# Reading a Nanobody Interface on a Virion Associated Protein

The target is a virion associated protein, or possibly one domain of it.

Target sequence: MLGIVQKTATEQLDYDIDFARWMPDGDVLQGAGVAITPDDGTLASPAYEIDGTVVKVWLAGGTAGASYNVDVTVATAAGRIKETCFKIRVRSC

Starting nanobody sequence: EVQLVESGGGLVQAGGSLRLSCAASGFTFSKSDMGWYRQAPGKQRVVVASISFSGYTTYANSVKGRFTISRDNAKNTVYLQMNSLKPEDTAVYYCARYIITRGYKYLSWGQGTQVTVSS

Predicted structure:
């Protein structure tokens, strides 16, 4: 659980989310999607990666002084869908 | 409108190879996650391989080491290279686009291409 995290506007950082708790044996992650609110055109997710039950979300940019909600949704091969959210504050160094 | 057109299927002997292609239009391909599914007769359609918009790939365990998914964003095309084919790989293969966002998953499908592997 990430809750609230921070970065500077110039940093590009990865954030790991482990979905193992709600996945039964035999299911696997199929894909993920990242949505950012508000969409001011500055904070973006250039990539995501999956390793087992862990999704690594990359975040880049953002406006110093702004806060964003980051929605990470995953889908599994068995058809399960899980949504999780965390907040990111973009700060001056 | 989303259009996905598969090609490259056919009849092949076990141990052989095929390369499937999927030409895509009607959406921003370079920002879309893509995949290949297959459906054997009387069975559910299941995922074979996926490739993220950034190029990250995943595979079903039954095809790891034999199949390779790739994409060419300049040609709006996704590929599936299938090597060491087995009769169990016989199915209709479907190209798919995924949108996964804000608690939902949306799929668009092509019409499919038949792959038949004879023993």
């Amino acid at each position: 659980m990430l809750g609230i995290v921070q970065k500077t506007a110039t940093e590009q950082l990865d954030y790991d989310i482990d979905f193992a708790r709600w996945m039964p044996d035999g299911d696997v992650l199929q894909g993920a999607g990242v949505a950012i609110t508000p969409d001011d055109g500055t904070l973006a997710s250039p990539a995501y990666e999956i390793d087992g039950t862990v999704v690594k979300v990359w975040l880049a940019g953002g406006t110093a002084g702004a806060s964003y909600n980051v929605d990470v949704t995953v889908a599994t091969a068995a058809g399960r869908i899980k949504e999780t959210c965390f907040k990111i504050r973009v700060r001056s160094c | 409108e989303v259009q996905l057109v598969e090609s490259g299927g056919g009849l092949v002997q076990a141990g052989g190879s095929l390369r499937l292609s999927c030409a895509a239009s009607g959406f921003t391909f370079s920002k879309s996650d893509m995949g290949w599914y297959r459906q054997a007769p009387g069975k559910q359609r299941v995922v074979v391989a996926s490739i993220s918009f950034s190029g990250y790939t995943t595979y079903a365990n039954s095809v790891k080491g034999r199949f390779t998914i790739s994409r060419d964003n300049a040609k709006n095309t996704v590929y599936l290279q299938m090597n060491s084919l087995k009769p169990e790989d016989t199915a209709v293969y479907y190209c798919a686009r995924y949108i996964i966002t804000r608690g939902y998953k949306y799929l668009s499908w092509g019409q499919g291409t038949q792959v038949t592997v004879s023993s």

The site spans target strands around Q30 to T37, A47 to I50 and D71 to E83, with adjoining loops. Numbering runs sequentially along each chain rather than by an antibody scheme, and CDR1 to CDR3 are the binder's variable loops. All structures and binding outcomes here are computed predictions, not measurements.

Each round mutates the incumbent, meaning the best binder so far.

## Round 1

Problem: Binder Y98, in CDR3, only grazes target Q30. Would Y98A change predicted binding relative to the incumbent?

Solution: Yes, it is far weaker, and no reliable pose emerges. So slight a contact cannot explain this; the ring may support the shape of CDR3.

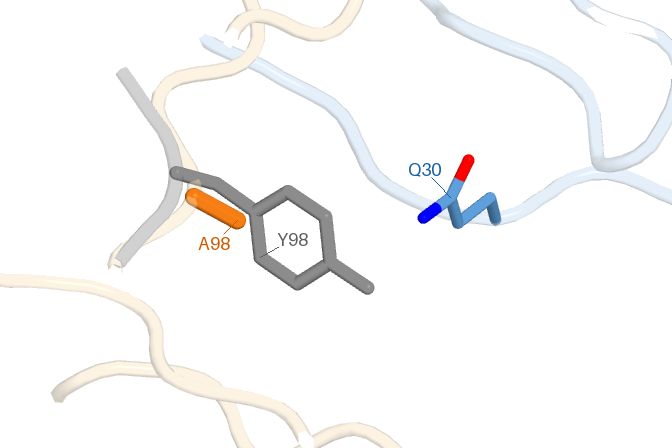
Y98A overlaid on the incumbent's pose near target Q30, with the old side chain gray, the new one orange and target residues blue. In every panel, a dashed line is a polar contact in that particular model; the text goes by what most predictions agree on, which may be fewer bonds.

## Round 2

Problem: In CDR3, K105 hydrogen-bonds to target Q30 and rests against A75, while L107 has no lasting contact. Determine whether predicted binding rises after K105E and L107H.

Solution: No, it stays about flat, and the incumbent remains. E105 brushes target A75 and I81, and H107 finds no steady partner. Binder Y37 loses its hydrogen bond to target Q30, but binder S50 gains one to that residue's backbone, perhaps compensating.

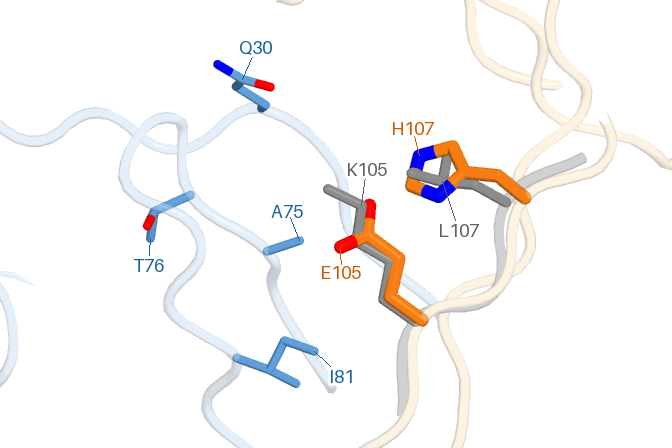
K105E and L107H with target Q30, A75, T76 and I81.

## Round 3

Problem: In CDR2, S54 sits against target A47 and T58 skims target Q30. Do S54Q and T58N weaken the modelled interaction?

Solution: Yes, they weaken it. Q54 keeps the contact and hydrogen-bonds to the target's P46 backbone, while N58 grazes target I50. However, binder F53 loses its packing against target P46 and Y48, as does binder D33 against Y48, which probably outweighs the new bond.

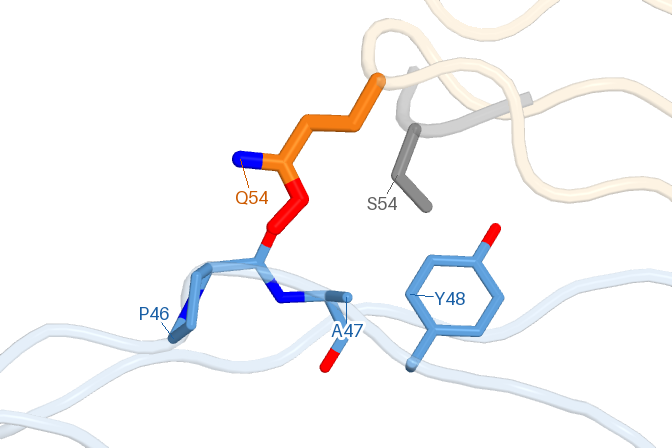
S54Q with target P46, A47 and Y48.

## Round 4

Problem: Binder L107 has no steady partner on the target. Estimate whether L107D improves, impairs or maintains binding.

Solution: It likely impairs binding severely, as the prediction finds no dependable placement. Contacts offer no explanation, though a negative charge here might disturb how CDR3 folds against the nanobody.

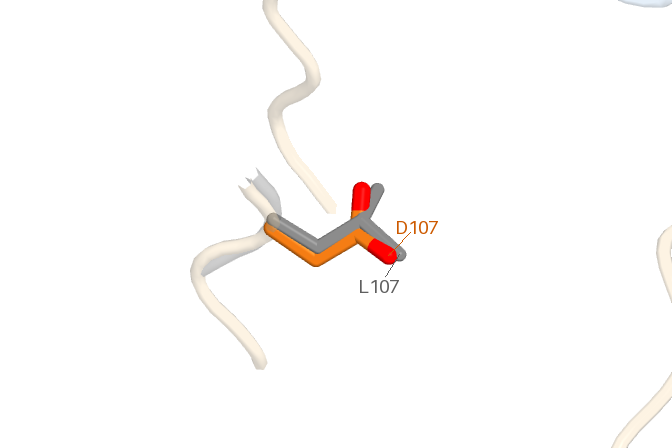
L107D overlaid on the incumbent's pose, with no target residue close enough to draw.

## Round 5

Problem: In CDR3, I100 lies across target G31, A32, G33, T73 and A75, and the G103 backbone hydrogen-bonds to target T73 and E83. Would I100V with G103I bind any differently from the incumbent?

Solution: Yes, far more weakly in the prediction, with no settled pose. Valine may cover the patch less fully, or isoleucine may crowd a backbone that needs glycine's freedom. The effects cannot be separated.

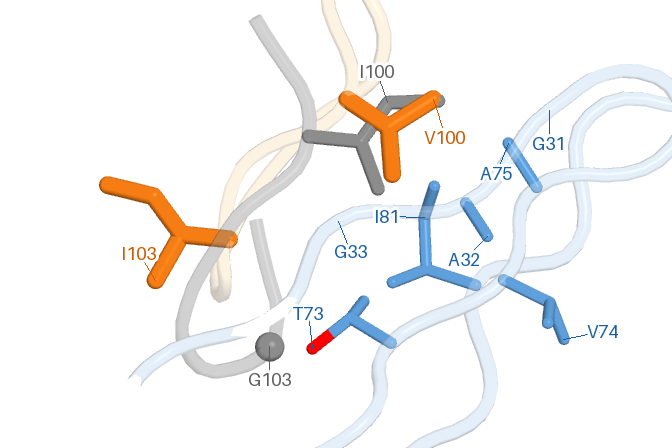
I100V and G103I with target G31 to G33, T73 to A75 and I81.

## Round 6

Problem: In CDR3, R102 leans on target A35, hydrogen-bonds to target T37 and makes backbone hydrogen bonds with target D71 and T73. Binder Y104 skims target T73 and I81. Determine whether computed binding rises after R102G and Y104W.

Solution: No, it falls sharply, leaving the placement uncertain. Glycine removes arginine's side chain and may loosen the loop, though the bulkier tryptophan could also contribute.

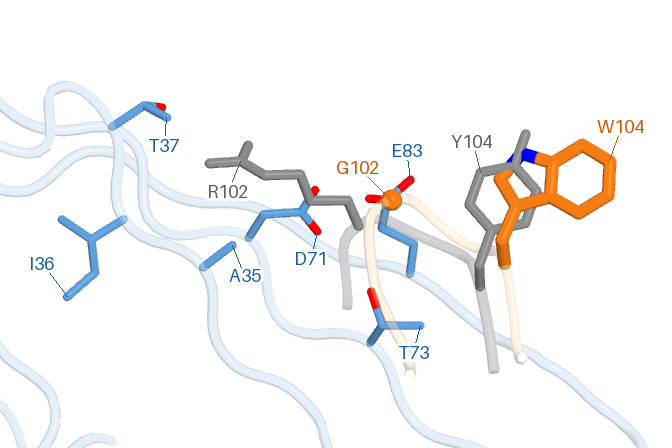
R102G and Y104W with target A35, I36, T37, D71, T73 and E83.

## Round 7

Problem: Binder I100 covers the target's G31 to G33 stretch, T73 and A75. Does I100N weaken the predicted interaction?

Solution: Yes, greatly, and no convincing complex forms. This lone mutation shows that the position matters. The small target residues probably offer a shallow, mostly nonpolar surface where a buried amide would lack partners.

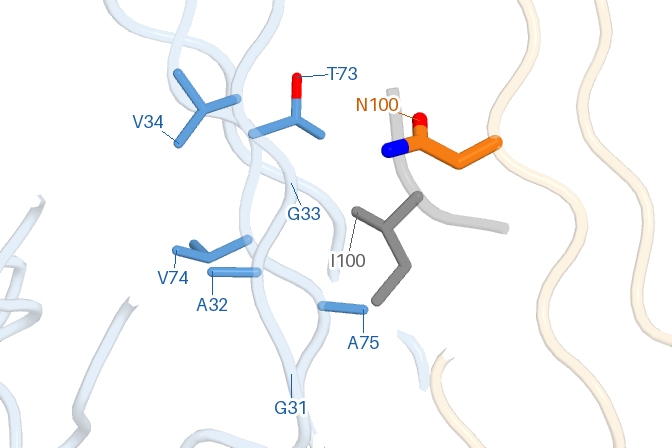
I100N overlaid on the incumbent's pose near target G31 to V34 and T73 to A75.

## Round 8

Problem: Binder I100 occupies that same patch, while binder R102 engages target A35, T37, D71 and T73. Estimate whether I100M with R102L improves, impairs or maintains binding.

Solution: The pair is expected to impair it badly and yields no trustworthy pose. Methionine lacks isoleucine's compact branching, and leucine's side chain cannot hydrogen-bond; either could be responsible.

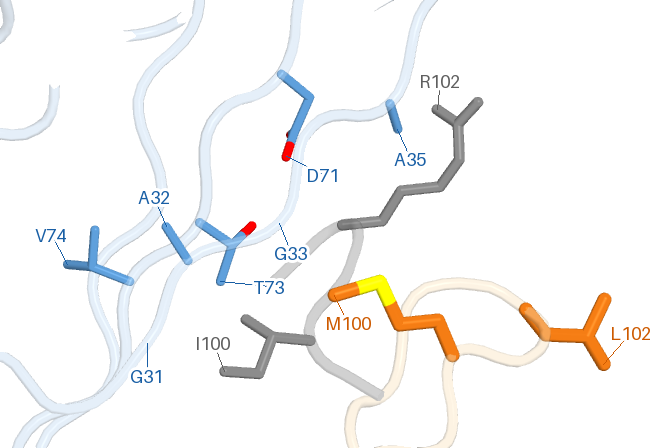
I100M and R102L overlaid on the incumbent's pose near target G31 to G33, A35, D71 and T73.

## Round 9

Problem: S52, in CDR2, rests against target Y48, and binder I100 against the target strand around A32. Would S52D with I100L alter modelled binding?

Solution: Yes, it becomes far weaker, with no clear docking arrangement. Leucine's shifted branch may fit poorly, or aspartate may repel nearby binder D33.

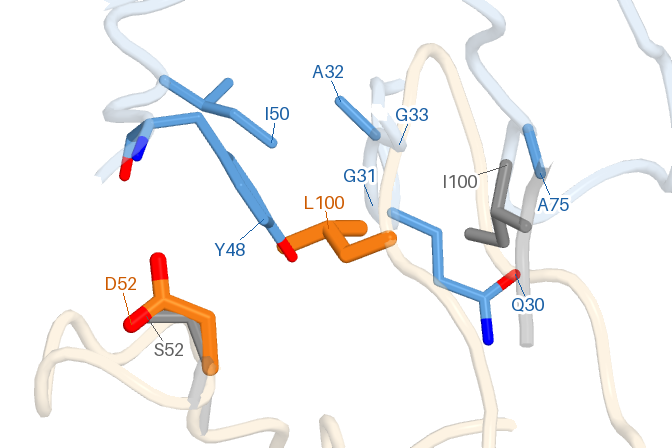
S52D and I100L overlaid on the incumbent's pose near target Q30 to G33, Y48, I50 and A75.

## Round 10

Problem: D33, in CDR1, both hydrogen-bonds to and presses against target Y48. T101, in CDR3, grazes target A35 and T73. Determine whether predicted binding rises after D33L and T101R.

Solution: No, it drops steeply, and the pose is unresolved. Leucine cannot keep the side-chain hydrogen bond, and a second arginine beside binder R102 might also unsettle the loop.

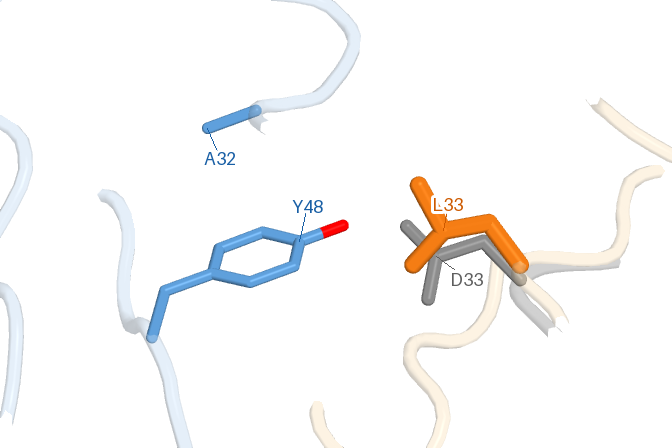
D33L overlaid on the incumbent's pose near target A32 and Y48.

## Round 11

Problem: Binder D33 hydrogen-bonds to target Y48, while binder K105 contacts target Q30 and A75. Do D33A and K105H weaken the computed interaction?

Solution: Yes, drastically, with no credible pose. Since round 2 tolerates replacing K105, suspicion falls on the loss of D33's polar group, although histidine is not cleared.

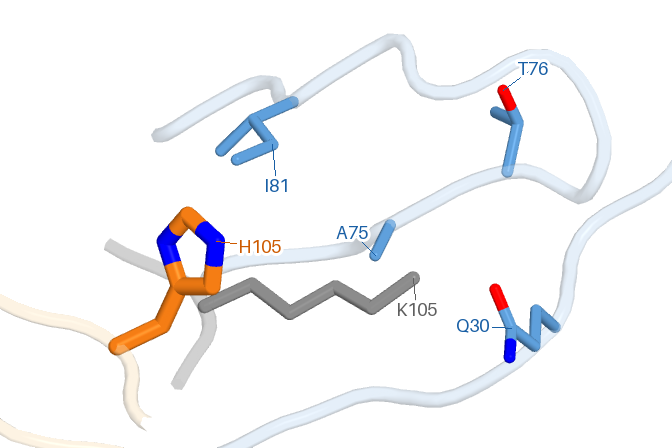
K105H overlaid on the incumbent's pose near target Q30, A75, T76 and I81.

## Round 12

Problem: F53, in CDR2, nestles against target P46 and Y48, and binder Y98 brushes target Q30. Estimate whether F53N with Y98K improves, impairs or maintains binding.

Solution: It likely impairs binding heavily, and no firm placement is predicted. Both aromatic rings disappear, and round 1 suggests that losing the one at 98 could suffice.

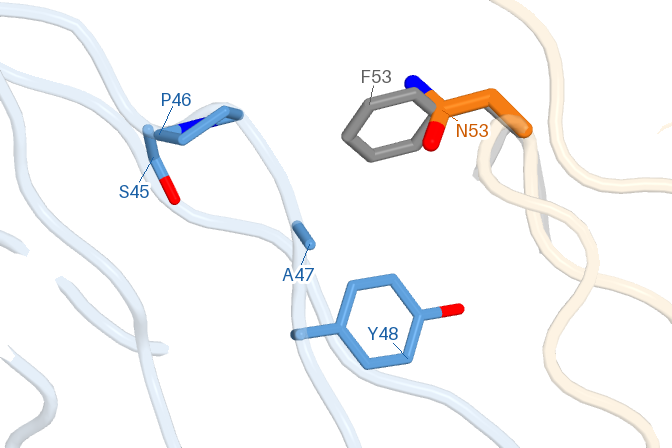
F53N overlaid on the incumbent's pose near target S45 to Y48.

## Round 13

Problem: Y56, in CDR2, lies along target E49 and I50 and hydrogen-bonds to the latter's backbone. Binder Y98 skims target Q30. Would Y56I with Y98S change expected binding?

Solution: Yes, it is far weaker, without a reliable complex. Isoleucine offers neither a flat face nor a polar group, but the missing ring at 98 again prevents assigning blame.

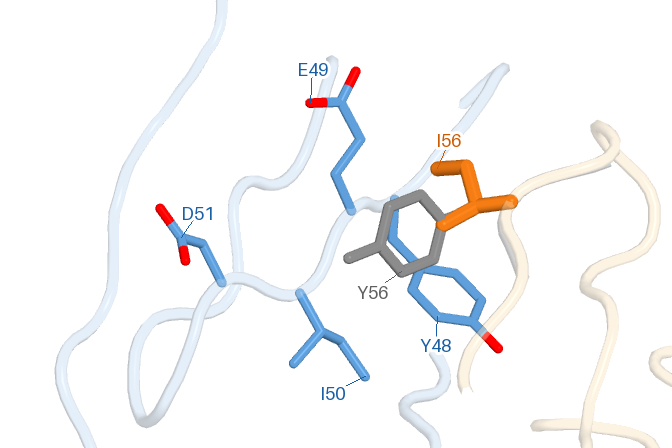
Y56I overlaid on the incumbent's pose near target Y48 to D51.

## Round 14

Problem: Binder Y98 lightly meets target Q30, as binder T101 does target A35 and T73. Determine whether predicted binding rises after Y98F and T101H.

Solution: Yes, it rises, and both mutations enter the incumbent. F98 now settles against target Q30, while H101 keeps the same light contacts. Binder S50 and T58 gain packing against target Q30 and V28 respectively, and binder Y56 hydrogen-bonds to the target's L29 backbone, though some packing at target P46 and Y48 is lost. Keeping the ring without its hydroxyl may allow a closer fit, but neither mutation is tested alone.

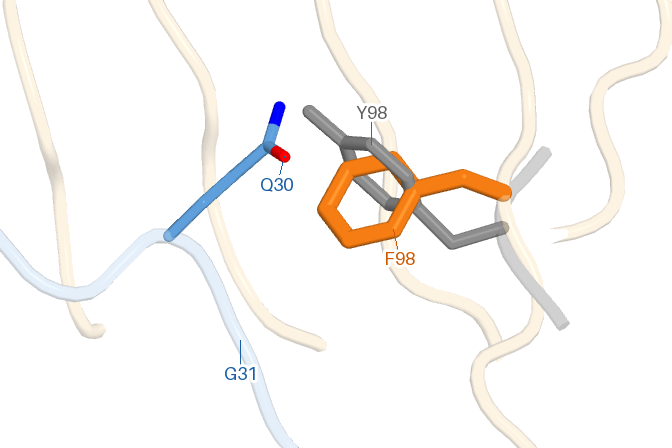
Y98F with target Q30 and G31.

## Round 15

Problem: Binder D33 hydrogen-bonds to target Y48, which binder S52 now only grazes. Do D33S and S52G weaken the modelled interaction?

Solution: No, it is essentially unaffected, and the incumbent stays. S33 just reaches target Y48, and G52 has no lasting contact. The hydrogen bond appears dispensable here, so its loss alone may not explain rounds 10 and 11. A small polar residue may be enough.

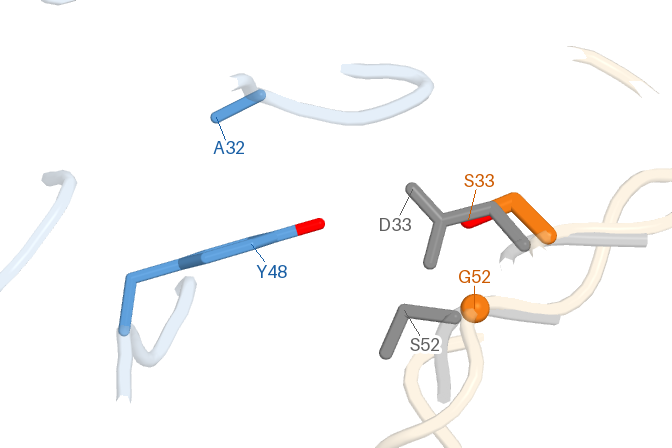
D33S and S52G with target A32 and Y48.

## Round 16

Problem: Binder H101 brushes target A35 and T73. Estimate whether H101P improves, impairs or maintains binding.

Solution: It is predicted to impair binding severely, leaving no dependable pose. Proline restricts the backbone and removes its amide hydrogen, which probably misplaces the neighbouring I100 and R102.

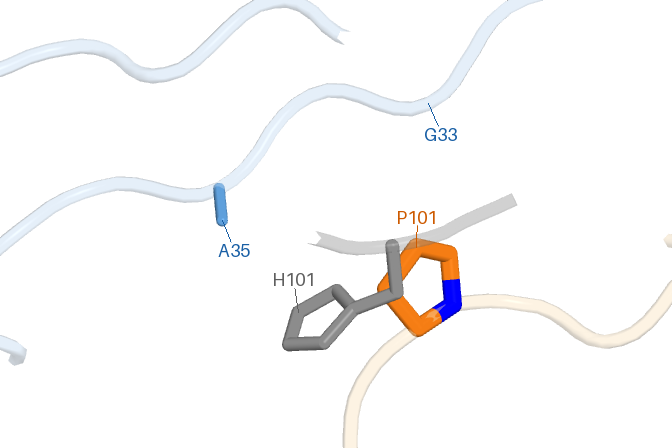
H101P overlaid on the incumbent's pose near target G33 and A35.

## Round 17

Problem: Binder K105 hydrogen-bonds to target Q30, while binder L107 lacks a steady contact. Would K105L with L107H bind any differently from the incumbent?

Solution: Yes, more strongly in the prediction, and both are carried forward. L105 lightly touches target Q30, A75 and I81, and H107 grazes Q30. Binder V47 gains packing against Q30, binder S50 hydrogen-bonds to the Q30 backbone, and binder D33 again presses on target Y48, while contacts with target V28 and L29 are lost. L107H brings no gain alongside glutamate in round 2, so leucine may better suit this partly nonpolar spot, although the incumbent differs between those rounds.

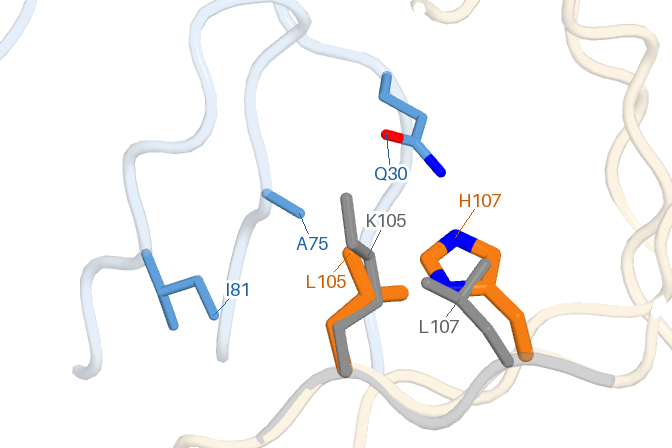
K105L and L107H with target Q30, A75 and I81.

## Round 18

Problem: Binder Y56 rests along target E49 and I50, hydrogen-bonding to the I50 backbone. Determine whether computed binding rises after Y56W.

Solution: Yes, it rises, and W56 joins the incumbent. It keeps the same partners and a hydrogen bond to the same backbone, so contacts alone do not explain the gain. The broader ring may cover the strand more completely.

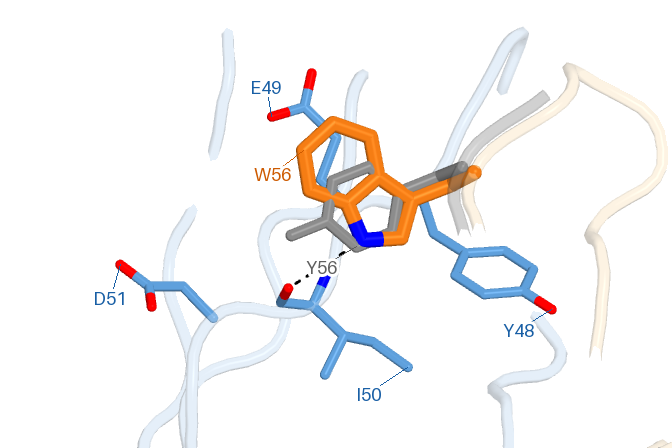
Y56W with target Y48, E49, I50 and D51.

## What the predictions favor

The best design carries Y56W, Y98F, T101H, K105L and L107H. It is predicted to bind far better than the start, with a confidently modelled interface.

Final sequence: EVQLVESGGGLVQAGGSLRLSCAASGFTFSKSDMGWYRQAPGKQRVVVASISFSGWTTYANSVKGRFTISRDNAKNTVYLQMNSLKPEDTAVYYCARFIIHRGYLYHSWGQGTQVTVSS

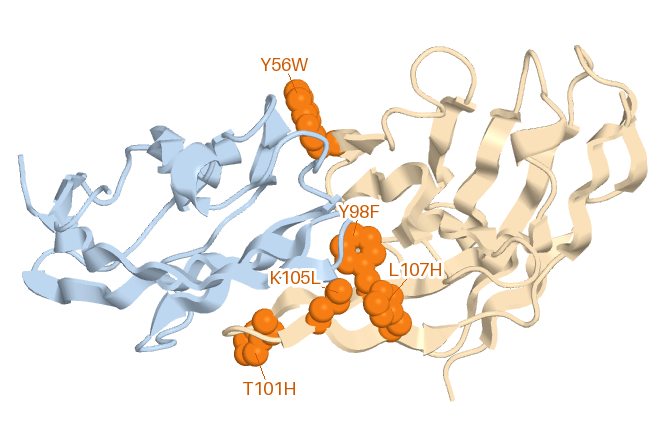
The whole final complex, with the target pale blue, the binder pale orange and side chains that differ from the start as orange spheres.

In CDR3, the predictions favor isoleucine at 100 over the target's glycine- and alanine-rich patch. They also favor keeping binder R102 to reach target A35 and T37, and binder G103 for backbone hydrogen bonds to target T73 and E83, though these two are changed only in pairs. In CDR2, they favor aromatic rings: F53 against target P46 to Y48, and tryptophan at 56 along target E49 and I50.

Around target Q30, which binder Y37, V47, S50 and T58 all engage, the preferred combination is phenylalanine at binder position 98, leucine at 105 and histidine at 107. A small polar residue at binder position 33 appears to suit target Y48.

The predictions argue against removing the ring at 98, or placing asparagine at 100, proline at 101 or aspartate at 107. Even nonpolar substitutes for I100 fare badly in every pairing tried, suggesting that this surface selects for shape as well as hydrophobicity.